Mutating a minibinder against a tropinone reductase-like protein

The binder covered a surface of a grass (Poaceae) tropinone reductase-like protein made up of an exposed strand edge and the helices on either side. One helix offered mostly small side chains, and the other a tryptophan with acidic neighbors. The 64-residue binder paired its second strand with the target's strand and laid a helix along each flank.

Target sequence: MNQLTRSLAVEWAQDNIRVNCVAPGLIMTDLIKVVEPEALEQETSRIPMRRGGEPSEVASVASFLCMPAAAYITGQVIRIDGGRTISA

Starting binder sequence: GPEAREVDTPEEALDAVVELLEADGGPIDLIVNDRNNRAYVFPVDGPLEEIRAIRDELRAAAAR

Modelled complex:
Amino acid sequence: MNQLTRSLAVEWAQDNIRVNCVAPGLIMTDLIKVVEPEALEQETSRIPMRRGGEPSEVASVASFLCMPAAAYITGQVIRIDGGRTISA
Amino acid sequence: GPEAREVDTPEEALDAVVELLEADGGPIDLIVNDRNNRAYVFPVDGPLEEIRAIRDELRAAAAR
Repeated sequence: MNQLTRSLAVEWAQDNIRVNCVAPGLIMTDLIKVVEPEALEQETSRIPMRRGGEPSEVASVASFLCMPAAAYITGQVIRIDGGRTISA
Repeated sequence: GPEAREVDTPEEALDAVVELLEADGGPIDLIVNDRNNRAYVFPVDGPLEEIRAIRDELRAAAAR
């Protein structure tokens, strides 16, 4: 449901404004680290990479999307989820 | 709700994203004006009016 990201990217492209979204899956934040181990294992078992991601793994992608190196990237929703959404 | 955070450097963007992930953990919008390297980092479910205010601010900054 990231139609807003795409709609804004199209509307604002001629203003040199890019709009992208990073959509994280399971990320090993401090709050997640206190979840019961069995529940956490159940969630990580659904992830092809068999782990949660680190906050830095999401932040690095987001930082790149803000840089000039990403100047031709707009309207994208980038799943950062260890393959979770394609494992169905 | 979490607020948009203006960032000017890659290090600021990293820090802002880490803070948002620790607080809310949801999708994160990245709005970038390439003419002045201003960017905003915020969660996707923010109000549309706040997003439009960011657009207007970015346009005004670029016109300078």

All structures and binding effects described here were computed, and none was measured in an experiment. Each trial mutated the incumbent, meaning the best design so far, and was judged against it.

Trial 1. Mutating Asp34 to Glu and Arg35 to Glu, in the binder's second strand, was predicted to be harmless. Glu34 kept the backbone hydrogen bond to target Asn16 and the salt bridge to target Arg18, while Glu35 added a hydrogen bond to Asn16. Binder Ala39 lost contact with target Cys66. With no net gain, the starting design remained the incumbent.

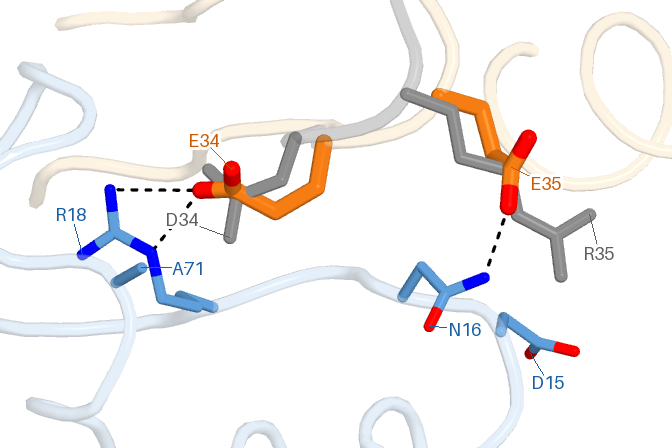
Asp34 to Glu and Arg35 to Glu near target Asp15, Asn16, Arg18 and Ala71, with old side chains gray, new ones orange and target residues blue. Dashes in these pictures mark polar contacts in a single prediction; a bond that most other predictions lack is treated as absent in the text.

Trial 2. Gly26 to Phe, in a loop, with Arg55 to Ile, in the second helix, gave a poorer predicted binder. Phe26 rested against target Pro24, which glycine had only grazed. Ile55 touched target Trp12 and Ile17 but could not replace arginine's salt bridge to target Glu11, and some packing was lost elsewhere. Either mutation could have been responsible, and both were dropped.

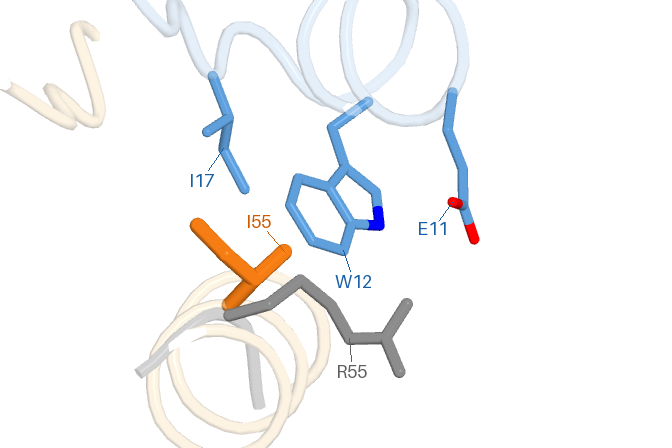
Arg55 to Ile beside target Glu11, Trp12 and Ile17.

Trial 3. Gly26 to Phe alone was computed to be unfavorable. The binder could not be placed reliably, so its contacts offered no explanation. Glycine permits backbone shapes that other residues resist, which this loop may have needed. The mutation was discarded, and it could by itself have accounted for the previous result.

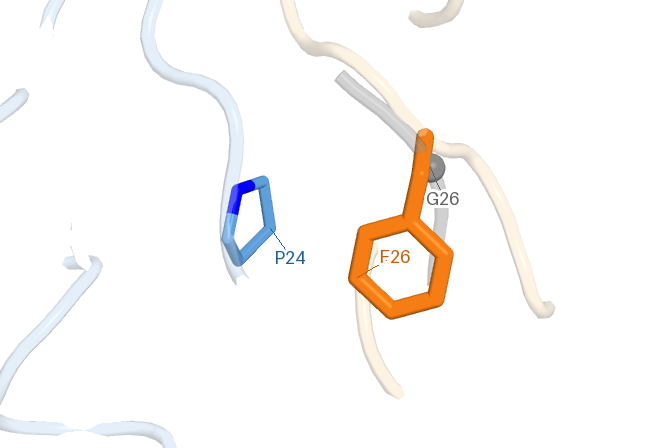
Gly26 to Phe beside target Pro24.

Trial 4. Asp34 to Gln was predicted to stabilize the complex. Glutamine kept the backbone bond to target Asn16, traded the salt bridge with target Arg18 for a hydrogen bond, and added packing against target Asn16 and Ala71. Binder Arg59 also replaced Arg55 as the partner of target Glu11. Since the similarly long glutamate had brought no gain in trial 1, albeit with a second mutation, the neutral amide may have mattered more than reach. Gln34 was carried forward.

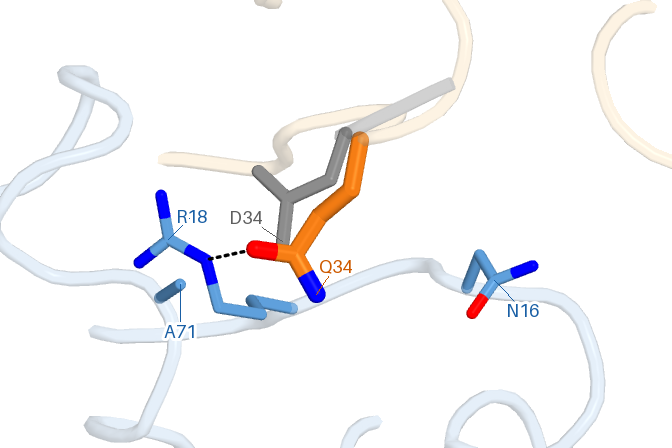
Asp34 to Gln with target Asn16, Arg18 and Ala71.

Trial 5. Leu30 to Ile, in the second strand, left predicted binding about the same. Isoleucine preserved the backbone bond to target Asn20 and contact with target Ala62 and Leu65, while exchanging Cys66 for Val22. This looked like an even trade of nonpolar contacts, and Leu30 stayed.

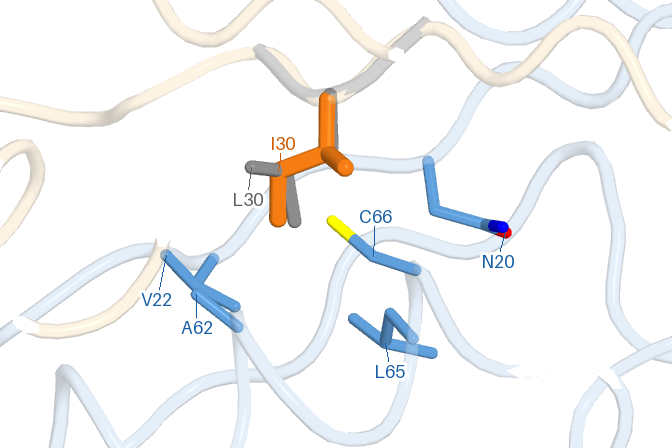
Leu30 to Ile among target Asn20, Val22, Ala62, Leu65 and Cys66.

Trial 6. Together, Asn33 to Ser and Gln34 to Glu were predicted to be harmful. Position 33 only brushed target Asn16 and Ile17 in either form. Glu34 made a salt bridge to target Arg18 but lost glutamine's packing against that residue, Asn16 and Ala71, and binder Asp29 lost a hydrogen bond to target Thr5. A close fit may have been worth more than charge pairing, though the mutations were not separated. Neither was kept.

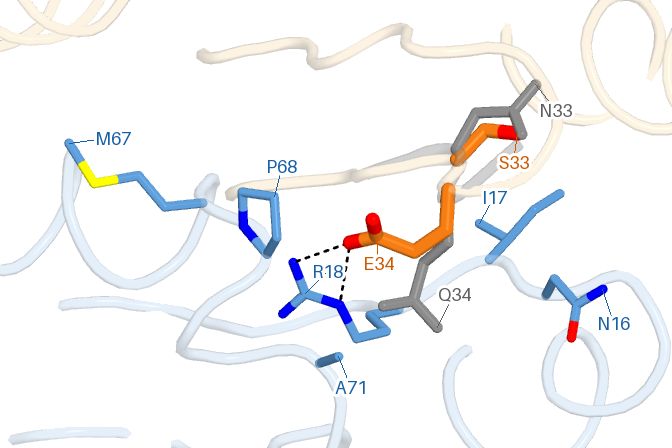
Asn33 to Ser and Gln34 to Glu near target Asn16, Ile17, Arg18 and Ala71.

Trial 7. Glu22 to Asp, in the first helix, with Val32 to Tyr, in the second strand, produced a far poorer predicted binder. Glu22 had hydrogen-bonded to the backbone of target Asp30, and Val32 had sat against target Arg18 and Cys66. No dependable model of the new complex emerged. Aspartate may have been too short or tyrosine too bulky, and the incumbent stood.

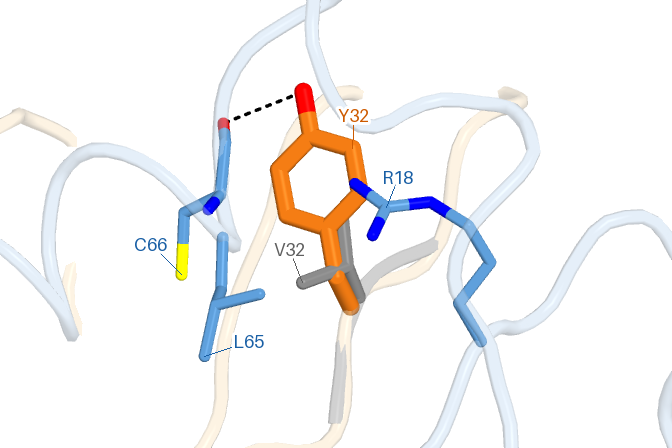
Val32 to Tyr beside target Arg18, Leu65 and Cys66.

Trial 8. The pairing of Leu30 to Gln with Val44 to Thr was computed to be neutral. Gln30 retained leucine's backbone bond and its contacts with target Ala62, Leu65 and Cys66, while loop residue Thr44 still met target Met1. Both sites apparently tolerated added polarity, but neither mutation was adopted.

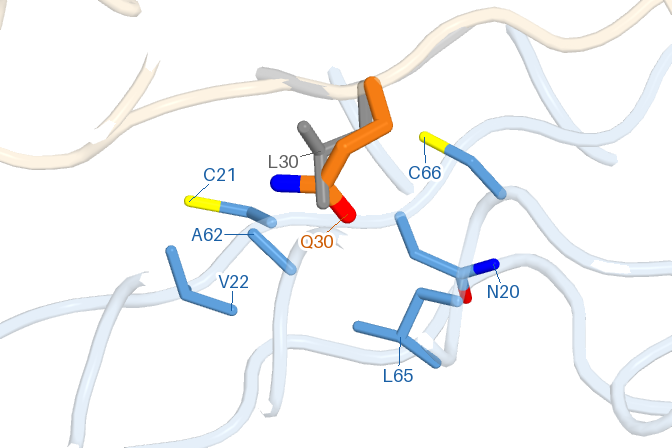
Leu30 to Gln among target Asn20, Ala62, Leu65 and Cys66.

Trial 9. Val32 to Ile with Asn33 to Ile yielded a better predicted binder. The binder shifted, and the backbone of position 32 now paired with target Asn20 instead of Arg18. Ile32 lay against target Ala62 and Leu65, taking over Leu30's former role. Where asparagine had made little contact, Ile33 engaged target Trp12 and Val19. Isoleucine suits strands, and this pair plausibly supplied nonpolar packing on both faces in the new alignment. Both mutations entered the incumbent.

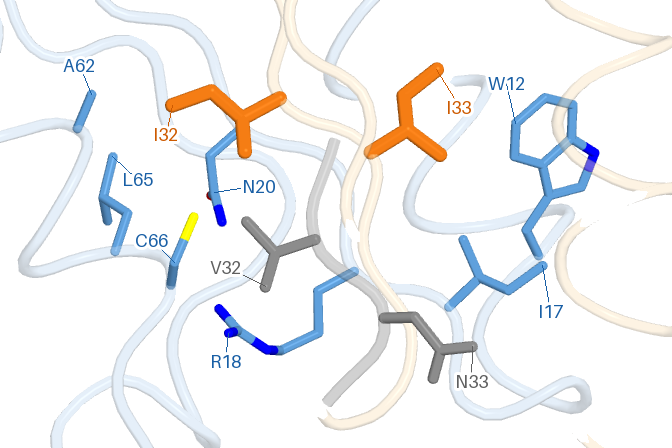
Val32 to Ile and Asn33 to Ile, with the old binder superimposed on the new pose, near target Trp12, Arg18, Asn20, Ala62 and Leu65.

Trial 10. Arg35 to Leu made little difference to predicted binding. Leucine gave up a hydrogen bond to the backbone of target Asp15 but stayed against target Asn16 and Ile17, suggesting that the charge was dispensable. The incumbent was unchanged.

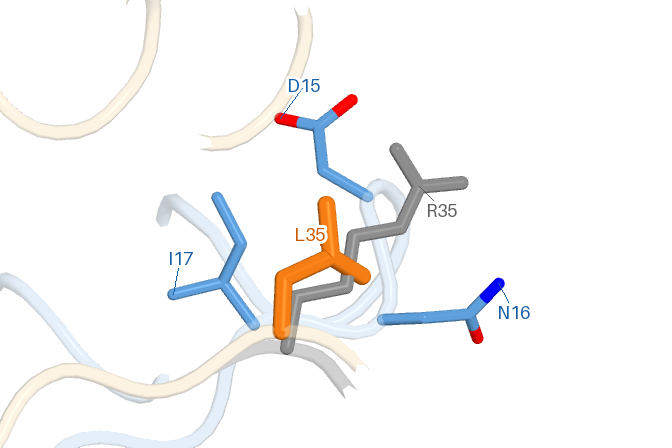
Arg35 to Leu beside target Asp15, Asn16 and Ile17.

Trial 11. Ile32 to Leu and Arg55 to Glu were jointly predicted to be harmless. Leucine reproduced isoleucine's contacts. Glu55 lost the salt bridges to target Glu11 and Asp15 and moved from target Trp12 to Leu4. Binder Arg59 picked up Glu11 and Trp12, perhaps compensating. Neither mutation was retained.

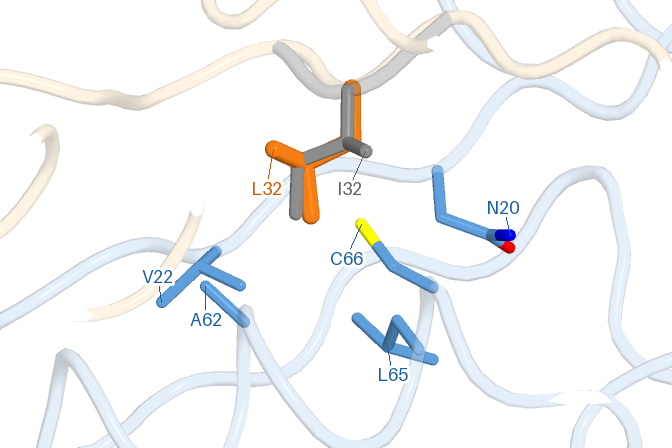
Ile32 to Leu near target Asn20, Ala62 and Leu65.

Trial 12. Leu14 to Arg, in the first helix, had a roughly neutral computed effect. Arginine stayed against target Ala59 and exchanged contact with target Ser63 for a hydrogen bond to Ser60. Elsewhere, binder Arg55 lost its salt bridges, possibly offsetting any benefit. The mutation was set aside.

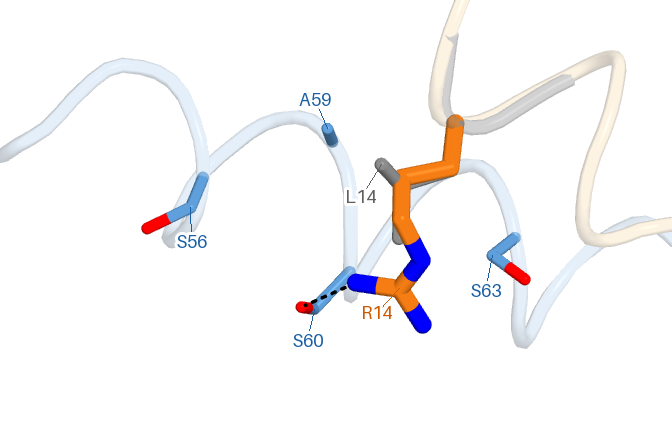
Leu14 to Arg facing target Ser56, Ala59, Ser60 and Ser63.

Trial 13. Leu21 to Gln with Leu58 to Asp was predicted to destabilize the complex severely. Leu21, in the first helix, had covered target Pro55 and Val58, and Leu58, in the second, had touched target Ile17. The mutant's placement was too uncertain to interpret. Polar groups are costly to bury and could have disturbed either the interface or the binder's fold. Both leucines stayed.

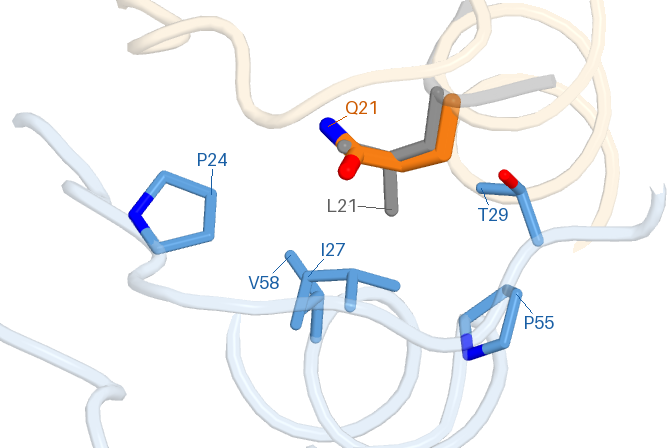
Leu21 to Gln near target Pro24, Pro55 and Val58.

Trial 14. Leu14 to Tyr with Arg35 to Leu was predicted to be helpful. Tyrosine kept the contacts with target Ala59 and Ser63 and extended to Ser56 and Ser60, while Leu35 made the same contacts as in trial 10. Because Leu35 alone had been neutral, the gain probably came from tyrosine, whose broad ring could lie over these small side chains. Both were carried forward.

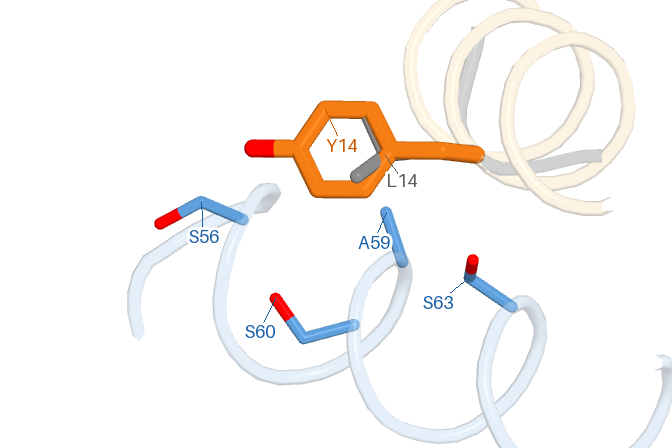
Leu14 to Tyr facing target Ser56, Ala59, Ser60 and Ser63.

Trial 15. The loop mutations Val44 to Ala and Gly46 to Met were computed to be strongly favorable. Ala44 touched target Met1 as valine had, and position 46 had no consistent target contact before or after. Some packing elsewhere even disappeared, including that of binder Ile32 with target Leu65. The contacts did not explain the gain. Both mutations joined the incumbent.

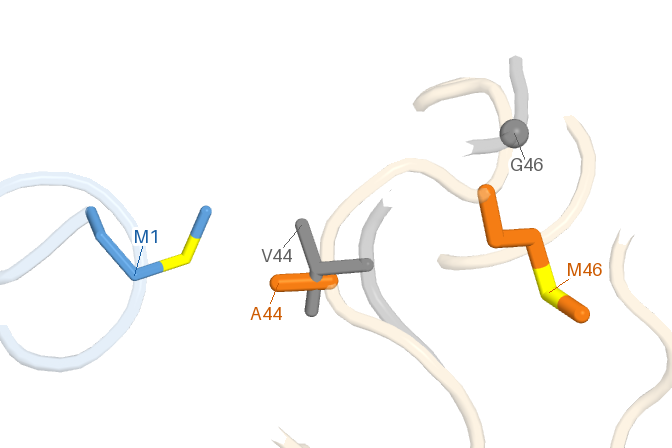
Val44 to Ala and Gly46 to Met with target Met1.

Trial 16. With Ile32 to Trp and Arg55 to Val, the design was a much poorer predicted binder. Trp32 kept its backbone bond and contact with target Ala62 and reached Cys66, but its strand neighbors Leu30 and Ile33 lost target Val22 and Trp12, respectively. Val55 still touched Trp12 but lost target Ile17 and the salt bridge to Asp15. Since losing Arg55 had been tolerated in trial 11, crowding by tryptophan seemed the likelier cause, though it was not isolated. Both were rejected.

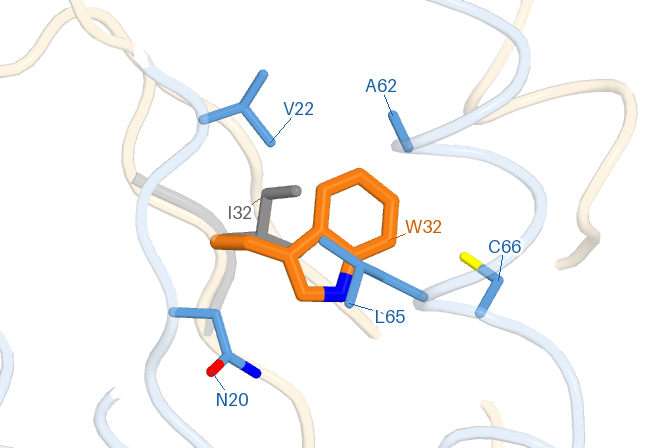
Ile32 to Trp among target Asn20, Val22, Ala62, Leu65 and Cys66.

The best design was the incumbent from trial 15, a far better predicted binder than the start, with a confidently modelled interface. It carried Leu14 to Tyr, Val32 to Ile, Asn33 to Ile, Asp34 to Gln, Arg35 to Leu, Val44 to Ala and Gly46 to Met.

Final binder sequence: GPEAREVDTPEEAYDAVVELLEADGGPIDLIIIQLNNRAYVFPADMPLEEIRAIRDELRAAAAR

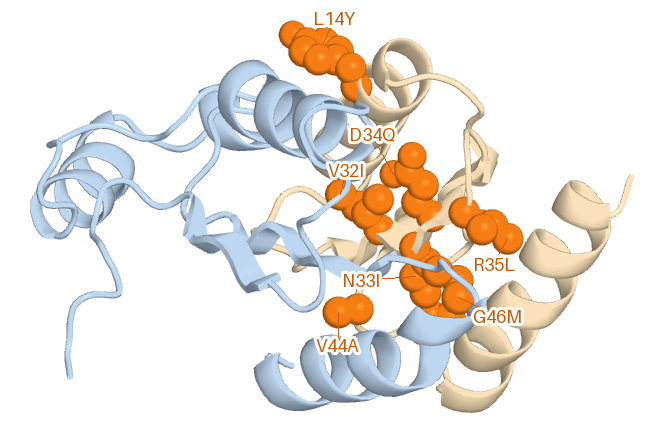
The whole final complex, with the target pale blue, the binder pale orange and side chains that differ from the start as orange spheres.

Against this target, the predictions favored a strand whose positions 30, 32 and 34 made backbone bonds to target Val22, Asn20 and Arg18. The preferred side chains were a medium aliphatic one at 32, isoleucine at 33 against target Trp12 and Val19, and glutamine rather than an acid at 34. Position 35 was permissive.

On one flank, the favored design placed tyrosine at 14 over the target's serine-rich helix, kept nonpolar Val17 and Leu21 against target Val58, and reached the backbone of target Asp30 with Glu22. On the other, binder Arg52 and Arg55 met target Trp12 and paired with Glu11 and Asp15, although Arg55 appeared replaceable. Ala44 and Met46 were favored as a pair for unclear reasons. The predictions argued against phenylalanine in place of Gly26 and, on the weaker evidence of paired mutations, against large aromatics at 32 and polar replacements for Leu21 and Leu58.